Researcher: The target is a MarR family transcriptional regulator from Pseudomonadota: MDQFQQNSAGYLANHMARLFAAGLARRIQPLGLAPAQFMVLLELWHDDGRTQADLTAALDVEQATMANTLKRMERDGLIRREPSEEDRRARLIHLTDRARALEARAKAAAEMQNAQALAGLEEAERTAFTGLMRRVIANMQRG

The starting antibody Fv is: VH: QITLKESGPTLVKPTQTLTLTCTFSGFNMGTDFVFISWIRQPPGKALEWLALIFFFGETYNNPSLKSRLTVTKDTSKNQVVLTMTNMDPVDTATYYCARTTQDLTIDYWGQGTLVTVSS VL: DIQMTQSPSSLSTSVGDRVTITCRASQGVEKYVAWYQQKPGKAPKLLIYEASNLQSGVASRFSGSGSGTDFTFTISSLQPEDVATYFCQQDYVLPYTFGQGTKLEIK

A model of the two together, with the target as the first chain:
Amino acid sequence: MDQFQQNSAGYLANHMARLFAAGLARRIQPLGLAPAQFMVLLELWHDDGRTQADLTAALDVEQATMANTLKRMERDGLIRREPSEEDRRARLIHLTDRARALEARAKAAAEMQNAQALAGLEEAERTAFTGLMRRVIANMQRG
Amino acid sequence: QITLKESGPTLVKPTQTLTLTCTFSGFNMGTDFVFISWIRQPPGKALEWLALIFFFGETYNNPSLKSRLTVTKDTSKNQVVLTMTNMDPVDTATYYCARTTQDLTIDYWGQGTLVTVSS
Amino acid sequence: DIQMTQSPSSLSTSVGDRVTITCRASQGVEKYVAWYQQKPGKAPKLLIYEASNLQSGVASRFSGSGSGTDFTFTISSLQPEDVATYFCQQDYVLPYTFGQGTKLEIK
Repeated sequence: MDQFQQNSAGYLANHMARLFAAGLARRIQPLGLAPAQFMVLLELWHDDGRTQADLTAALDVEQATMANTLKRMERDGLIRREPSEEDRRARLIHLTDRARALEARAKAAAEMQNAQALAGLEEAERTAFTGLMRRVIANMQRG
Repeated sequence: QITLKESGPTLVKPTQTLTLTCTFSGFNMGTDFVFISWIRQPPGKALEWLALIFFFGETYNNPSLKSRLTVTKDTSKNQVVLTMTNMDPVDTATYYCARTTQDLTIDYWGQGTLVTVSS
Repeated sequence: DIQMTQSPSSLSTSVGDRVTITCRASQGVEKYVAWYQQKPGKAPKLLIYEASNLQSGVASRFSGSGSGTDFTFTISSLQPEDVATYFCQQDYVLPYTFGQGTKLEIK
């Protein structure tokens, strides 16, 4: 491995992201979920009744990608769309009962992936690691 | 041998805050990838699930009690703590902590501690 | 919340008899039902998870079946040590909920 690759935060972060995503996909596949759907569910489990624009902004993805993910989730019975009472042109995305029932098990699967990925790190190290990642994300969102 | 034990006050006055500690042995949340649940049983009534805490600290509380419950953990001490505010006589129950598998099955229970809420 | 209704509320029968306890969920819970045994003064003990899976270390005379809304717990041949209260529980959607229990006694 090149010195640049070993010391590049961007290179390492991209490699780590692919490994996290692959591990998550394997663990949530038995629940009928894909990683992109899980990311949307995480937003809705915290704050239901969001617009596609809200979700696109929250997850930093393109509108077309979000539209395709939401279409699949609606087909799979995970979400429904309802007109906004405040804005007739806006559609609010709500969780179905099936999606509500998946929350604990889907999050347990993600917990397992993260516990395996962070194995051998002490609690203080895990806290520092996630804190630094949040700071980097915040820096990138500002610029 | 897997054991869990609830400790804390057995008598609490109305409006006071209850704090119960679950101390467990024979497993570790992080290395065995298991979680801890709190459940209660009022005298002569059905069991009522209260809360679940994950290894990294995320919690799920029963919505009927949501703002009254706080669950925290100290993984280094094999302890999980339940705090329940504004106690009322209807909260009189035996309180259990229990091990919960990654499939969310409750597989081992503590012996329970009876908490009486009375003036 | 999903209500879990057990039947019967109590049962008295003889050693060696087949015991059947049912549990009905107020809405579909797929296979996500567990069964527990609780003896007087003791904590509950898990017997069956995900409707039909026998917990490790539990005697093979215990079994479970069902999916959706209707679930059955069976003791194939009652033993003296099986005197207890039995509870079903759904772990499909939060909050998880329990049946009211079935008290089992020997004649």

Where do they meet?

Modeller: On a helical surface of the target, where the light chain covers Ala101 to Arg105 and the heavy chain reaches from Ala104 to Arg126. Antibody residues carry H: or L:, target residues have no prefix, and numbering is sequential along each chain. All structures and binding outcomes here are computed, not measured.

Researcher: What does H:p.Gly30Ile do in CDR-H1?

Modeller: It is predicted to improve binding and gives the new working design. Glycine has no steady contact, whereas isoleucine grazes Ala115 and Arg126, and H:Phe55 gains contact with Met112. The added bulk may help fill the interface's edge.

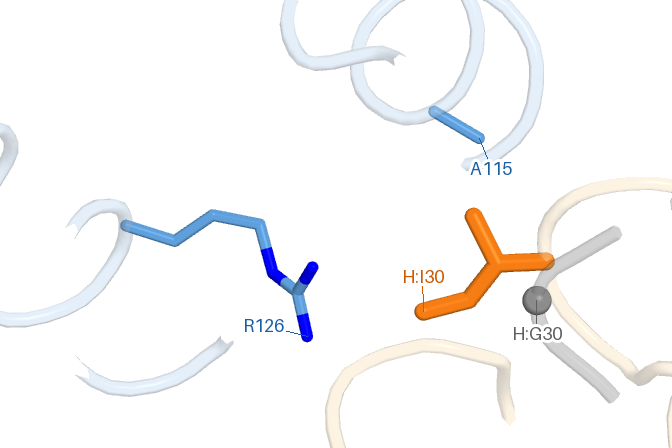
H:p.Gly30Ile beside Ala115 and Arg126, with the old residue gray, the new orange and target residues blue. The close-ups each come from a single predicted structure, whose polar contacts are dashed; the text counts only contacts that most of the models share.

Researcher: And H:p.Tyr60Leu in CDR-H2?

Modeller: This edit is computed to be favorable and is kept. Tyrosine lies against Lys107, while leucine meets Glu103 and Ala104. H:Glu58 now leans on Lys107, and L:Leu94 leaves Ala104. A compact aliphatic side chain may fit better beside that alanine.

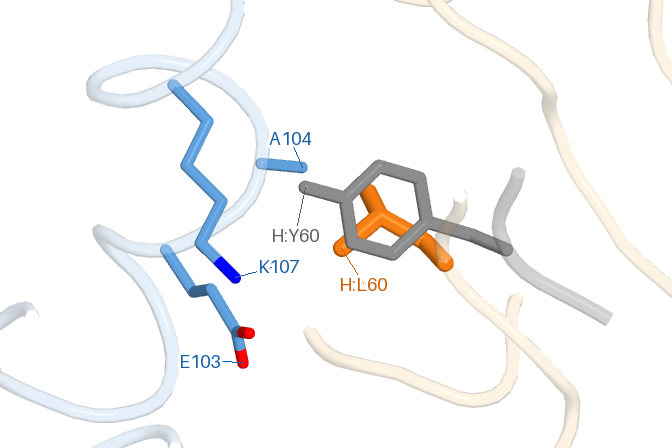
H:p.Tyr60Leu with Glu103, Ala104 and Lys107.

Researcher: What about L:p.Tyr92Lys + L:p.Leu94Ile in CDR-L3?

Modeller: The pair is predicted to be tolerated, leaving the working design unchanged. Lysine trades tyrosine's packing against Ala101 for glancing contacts with Ala101 and Arg105. Isoleucine brushes Ala104, where leucine has no steady contact.

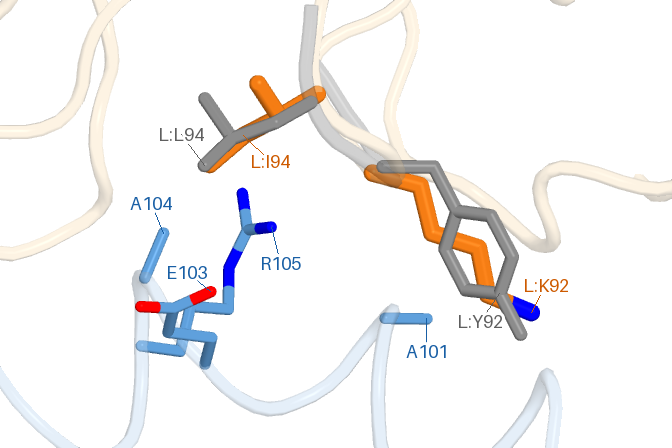
L:p.Tyr92Lys + L:p.Leu94Ile with Ala101, Ala104 and Arg105.

Researcher: How does H:p.Phe33Gln + H:p.Phe35Leu fare in CDR-H1?

Modeller: It is predicted to destabilize the complex and is dropped. H:Phe33 covers Met112, Ala115 and Gln116, but glutamine retains only Met112. Leucine loses H:Phe35's contact with Ala108, although H:Phe54 gains Ala104. Reduced nonpolar coverage is a likely cause, but this round cannot apportion it between the edits.

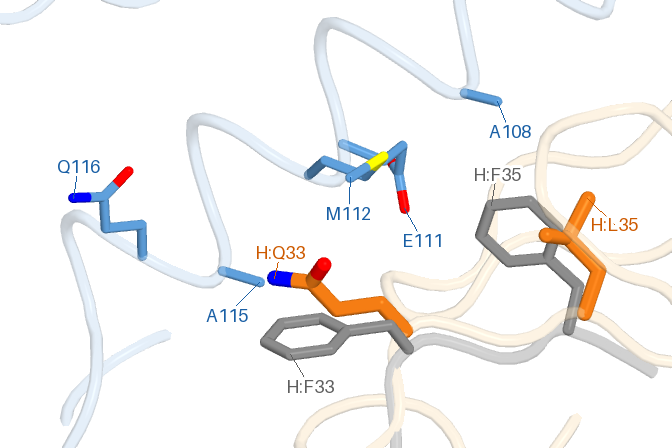
H:p.Phe33Gln + H:p.Phe35Leu with Ala108, Met112, Ala115 and Gln116.

Researcher: And H:p.Phe35Leu + L:p.Tyr32Asp?

Modeller: That combination is predicted to be strongly damaging and is discarded. Leucine again misses Ala108, and H:Phe55 loses Ala115. In CDR-L1, aspartate replaces tyrosine's packing against Arg105 with a salt bridge. That may not repay the cost of burying a charge, though neither edit is isolated.

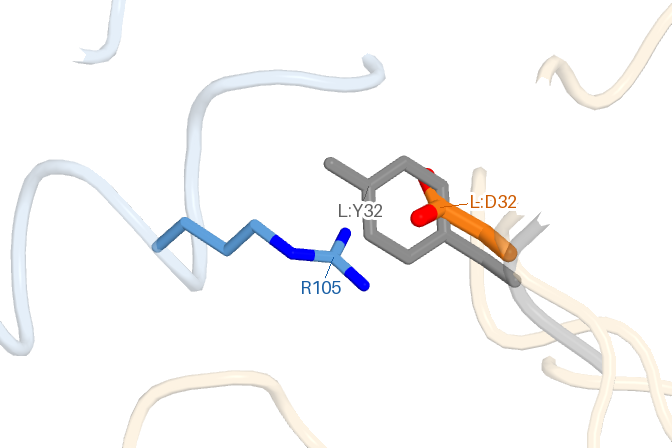
L:p.Tyr32Asp with Arg105.

Researcher: What comes of H:p.Asp103Gly + L:p.Tyr96Trp?

Modeller: Together they are predicted to stabilize the complex, and both enter the working design. In CDR-H3, glycine preserves the backbone hydrogen bond to Arg105. In CDR-L3, tryptophan rests against Ala104, which tyrosine only skims. L:Leu94 also regains Ala104, while H:Glu58 loses its packing against Lys107. Better enclosure of Ala104 may help, but neither edit can take sole credit.

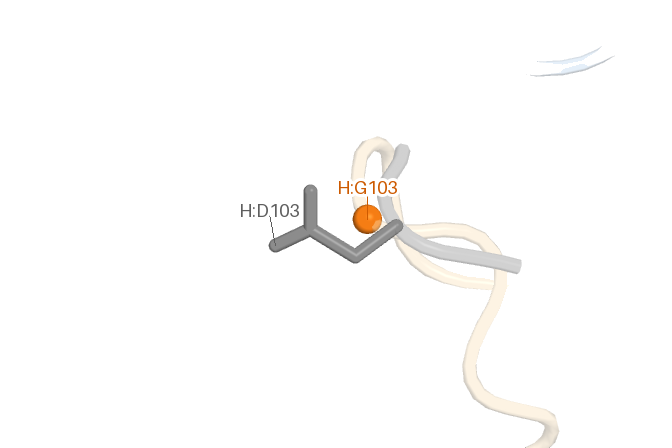
H:p.Asp103Gly, with no target residue near enough to draw.

Researcher: What does L:p.Tyr32Phe change?

Modeller: It is computed to be neutral and is not adopted. Both rings lie against Arg105, suggesting that the hydroxyl adds little.

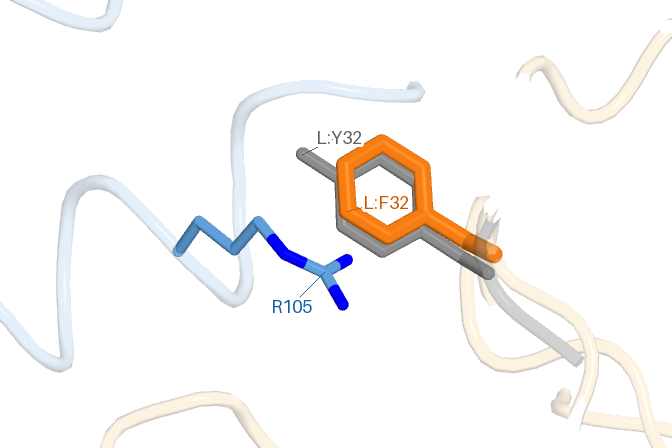
L:p.Tyr32Phe with Arg105.

Researcher: And L:p.Val93Ser in CDR-L3?

Modeller: Predicted binding is about the same, so valine stays. Serine maintains the Ala101 contact, and H:Phe33 loses Ala115 without evident cost. Either small side chain seems adequate here.

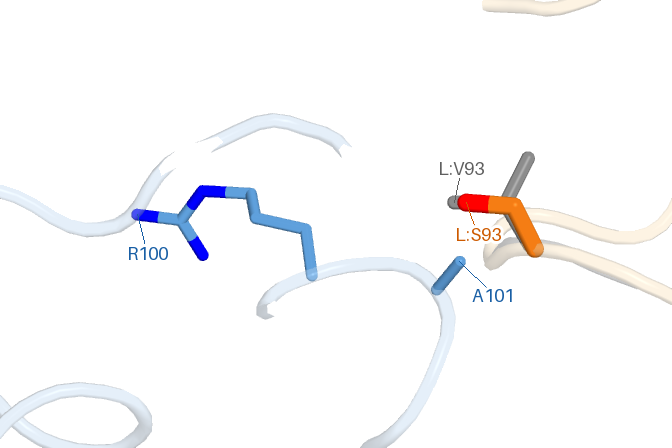
L:p.Val93Ser with Arg100 and Ala101.

Researcher: How about H:p.Ile30Val?

Modeller: Valine is predicted to be tolerated, but the working design keeps isoleucine. The shorter branch still grazes Arg126 while losing Ala115, so that faint contact appears dispensable.

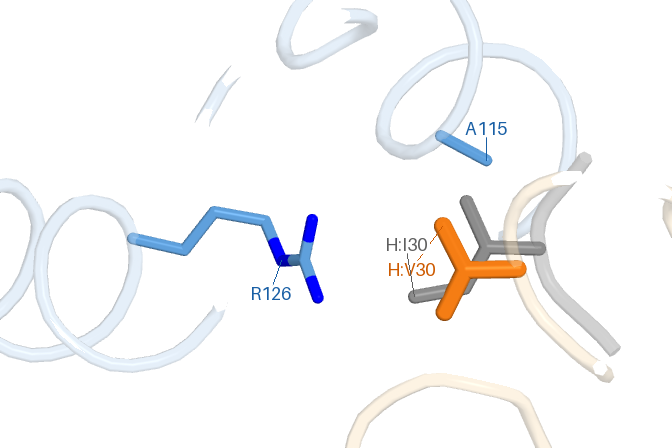
H:p.Ile30Val with Ala115 and Arg126.

Researcher: What happens with H:p.Phe54Arg + L:p.Val93Tyr?

Modeller: The pair is computed to be highly unfavorable and is dropped. In CDR-H2, H:Phe54 spans Lys107, Ala108 and Glu111. Arginine adds a salt bridge to Glu111 and a hydrogen bond to Ala104's backbone, but gives up Ala108. H:Phe55 loses its backbone hydrogen bond to Glu111, and L:Leu94 loses Ala104. Tyrosine keeps Ala101 and adds Asp97. This round alone cannot separate the two effects.

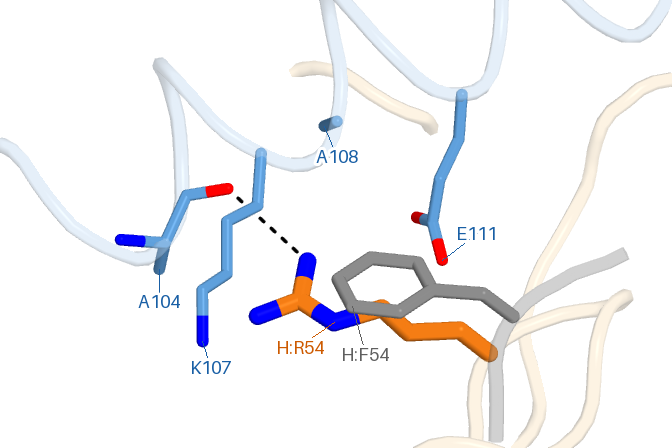
H:p.Phe54Arg with Ala104, Lys107, Ala108 and Glu111.

Researcher: And H:p.Phe56Ile in CDR-H2?

Modeller: It is predicted to impair binding, so phenylalanine stays. The ring reaches Asn114, Ala115, Leu118 and Arg126. Isoleucine keeps the backbone hydrogen bond to Glu111 but touches only that residue, probably lacking the reach to cover the wider patch.

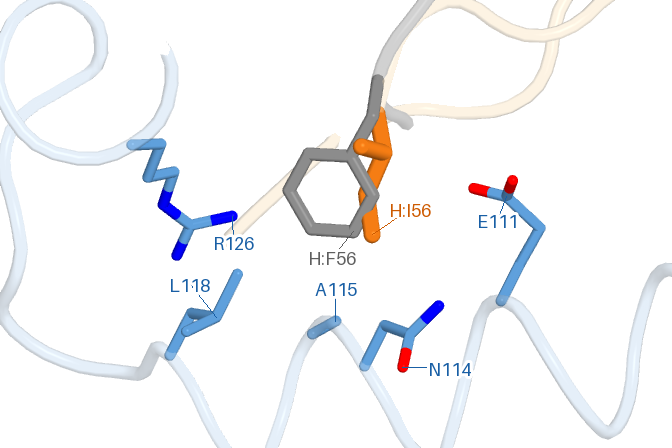
H:p.Phe56Ile with Glu111, Asn114, Ala115, Leu118 and Arg126.

Researcher: What about H:p.Phe54Arg alone?

Modeller: It is predicted to destabilize the complex severely and is not kept. Arginine again pairs with Glu111 and abandons Ala108, here placing its positive charge near Lys107. H:Phe55 loses Met112 and its hydrogen bond to Glu111. This edit therefore suffices for a large penalty, plausibly because one salt bridge cannot replace the ring's packing and the neighboring backbone bond.

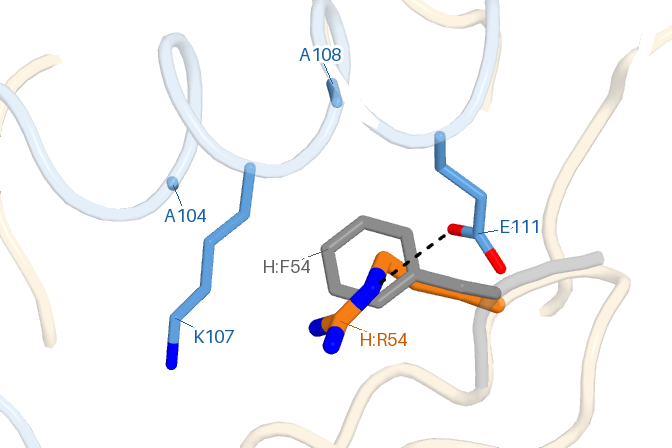
H:p.Phe54Arg with Ala104, Lys107, Ala108 and Glu111.

Researcher: How does H:p.Phe35Met fare?

Modeller: Methionine is computed to be unfavorable and is set aside. Like leucine, it makes no steady contact with Ala108, and here H:Phe55 also loses its hydrogen bond to Glu111. Hydrophobicity alone seems insufficient without the ring's shape.

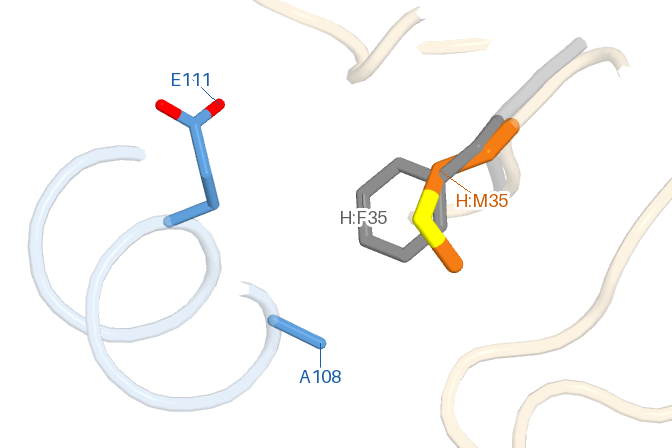
H:p.Phe35Met with Ala108 and Glu111.

Researcher: And H:p.Phe55Ile in CDR-H2?

Modeller: It is predicted to be tolerated, and the working design stands. Isoleucine gives up packing against Glu111, Met112 and Ala115 but retains the backbone hydrogen bond to Glu111, while H:Phe56 gains packing there. The backbone may matter more than the ring at this position.

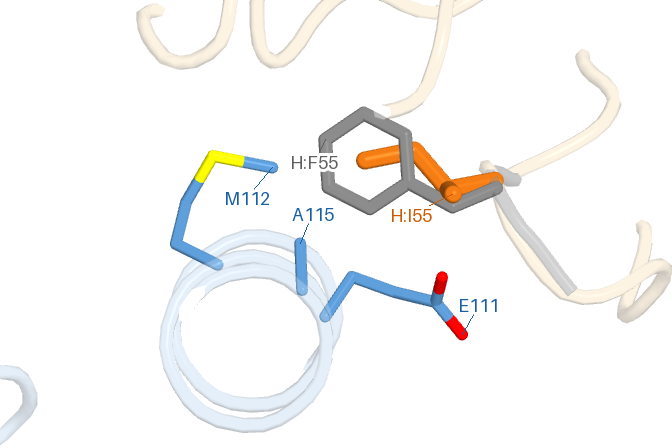
H:p.Phe55Ile with Glu111, Met112 and Ala115.

Researcher: Which design is best overall?

Modeller: The one carrying H:p.Gly30Ile + H:p.Tyr60Leu + H:p.Asp103Gly + L:p.Tyr96Trp. It is predicted to bind far better than the start, with a confidently modelled interface. Its sequence is: VH: QITLKESGPTLVKPTQTLTLTCTFSGFNMITDFVFISWIRQPPGKALEWLALIFFFGETLNNPSLKSRLTVTKDTSKNQVVLTMTNMDPVDTATYYCARTTQGLTIDYWGQGTLVTVSS VL: DIQMTQSPSSLSTSVGDRVTITCRASQGVEKYVAWYQQKPGKAPKLLIYEASNLQSGVASRFSGSGSGTDFTFTISSLQPEDVATYFCQQDYVLPWTFGQGTKLEIK

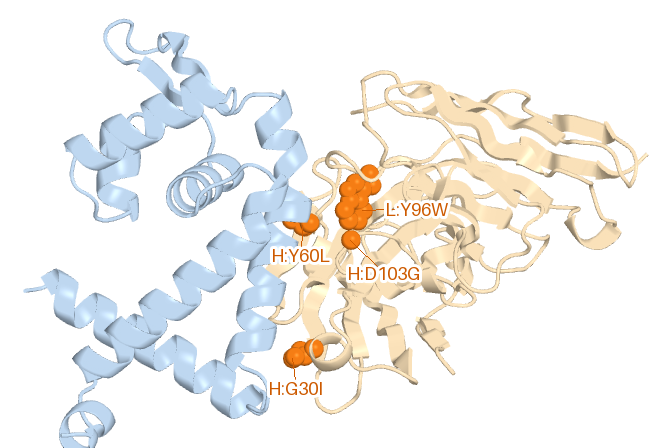
The final complex, with the target pale blue, the binder pale orange and side chains that differ from the start as orange spheres.

Researcher: What does this target want from a binder?

Modeller: The predictions favor aromatic coverage of its small helical residues: phenylalanines at H:35 and H:54 over Ala108, and at H:56 over Ala115 and Leu118. They also favor a branched nonpolar residue at H:30 and leucine at H:60. H:Gly103 with L:Trp96 is supported only as a pair, and H:Phe33 only by a combined edit.

The best model holds Glu111 through backbone hydrogen bonds from H:55 and H:56, and Arg105 through an L:Asp91 salt bridge, the H:103 backbone and a ring at L:32. The side chains at H:55 and L:92 to L:94 allow some variation. The predictions disfavor aliphatic replacements at H:35 or H:56 and arginine at H:54, even though it offers a new salt bridge.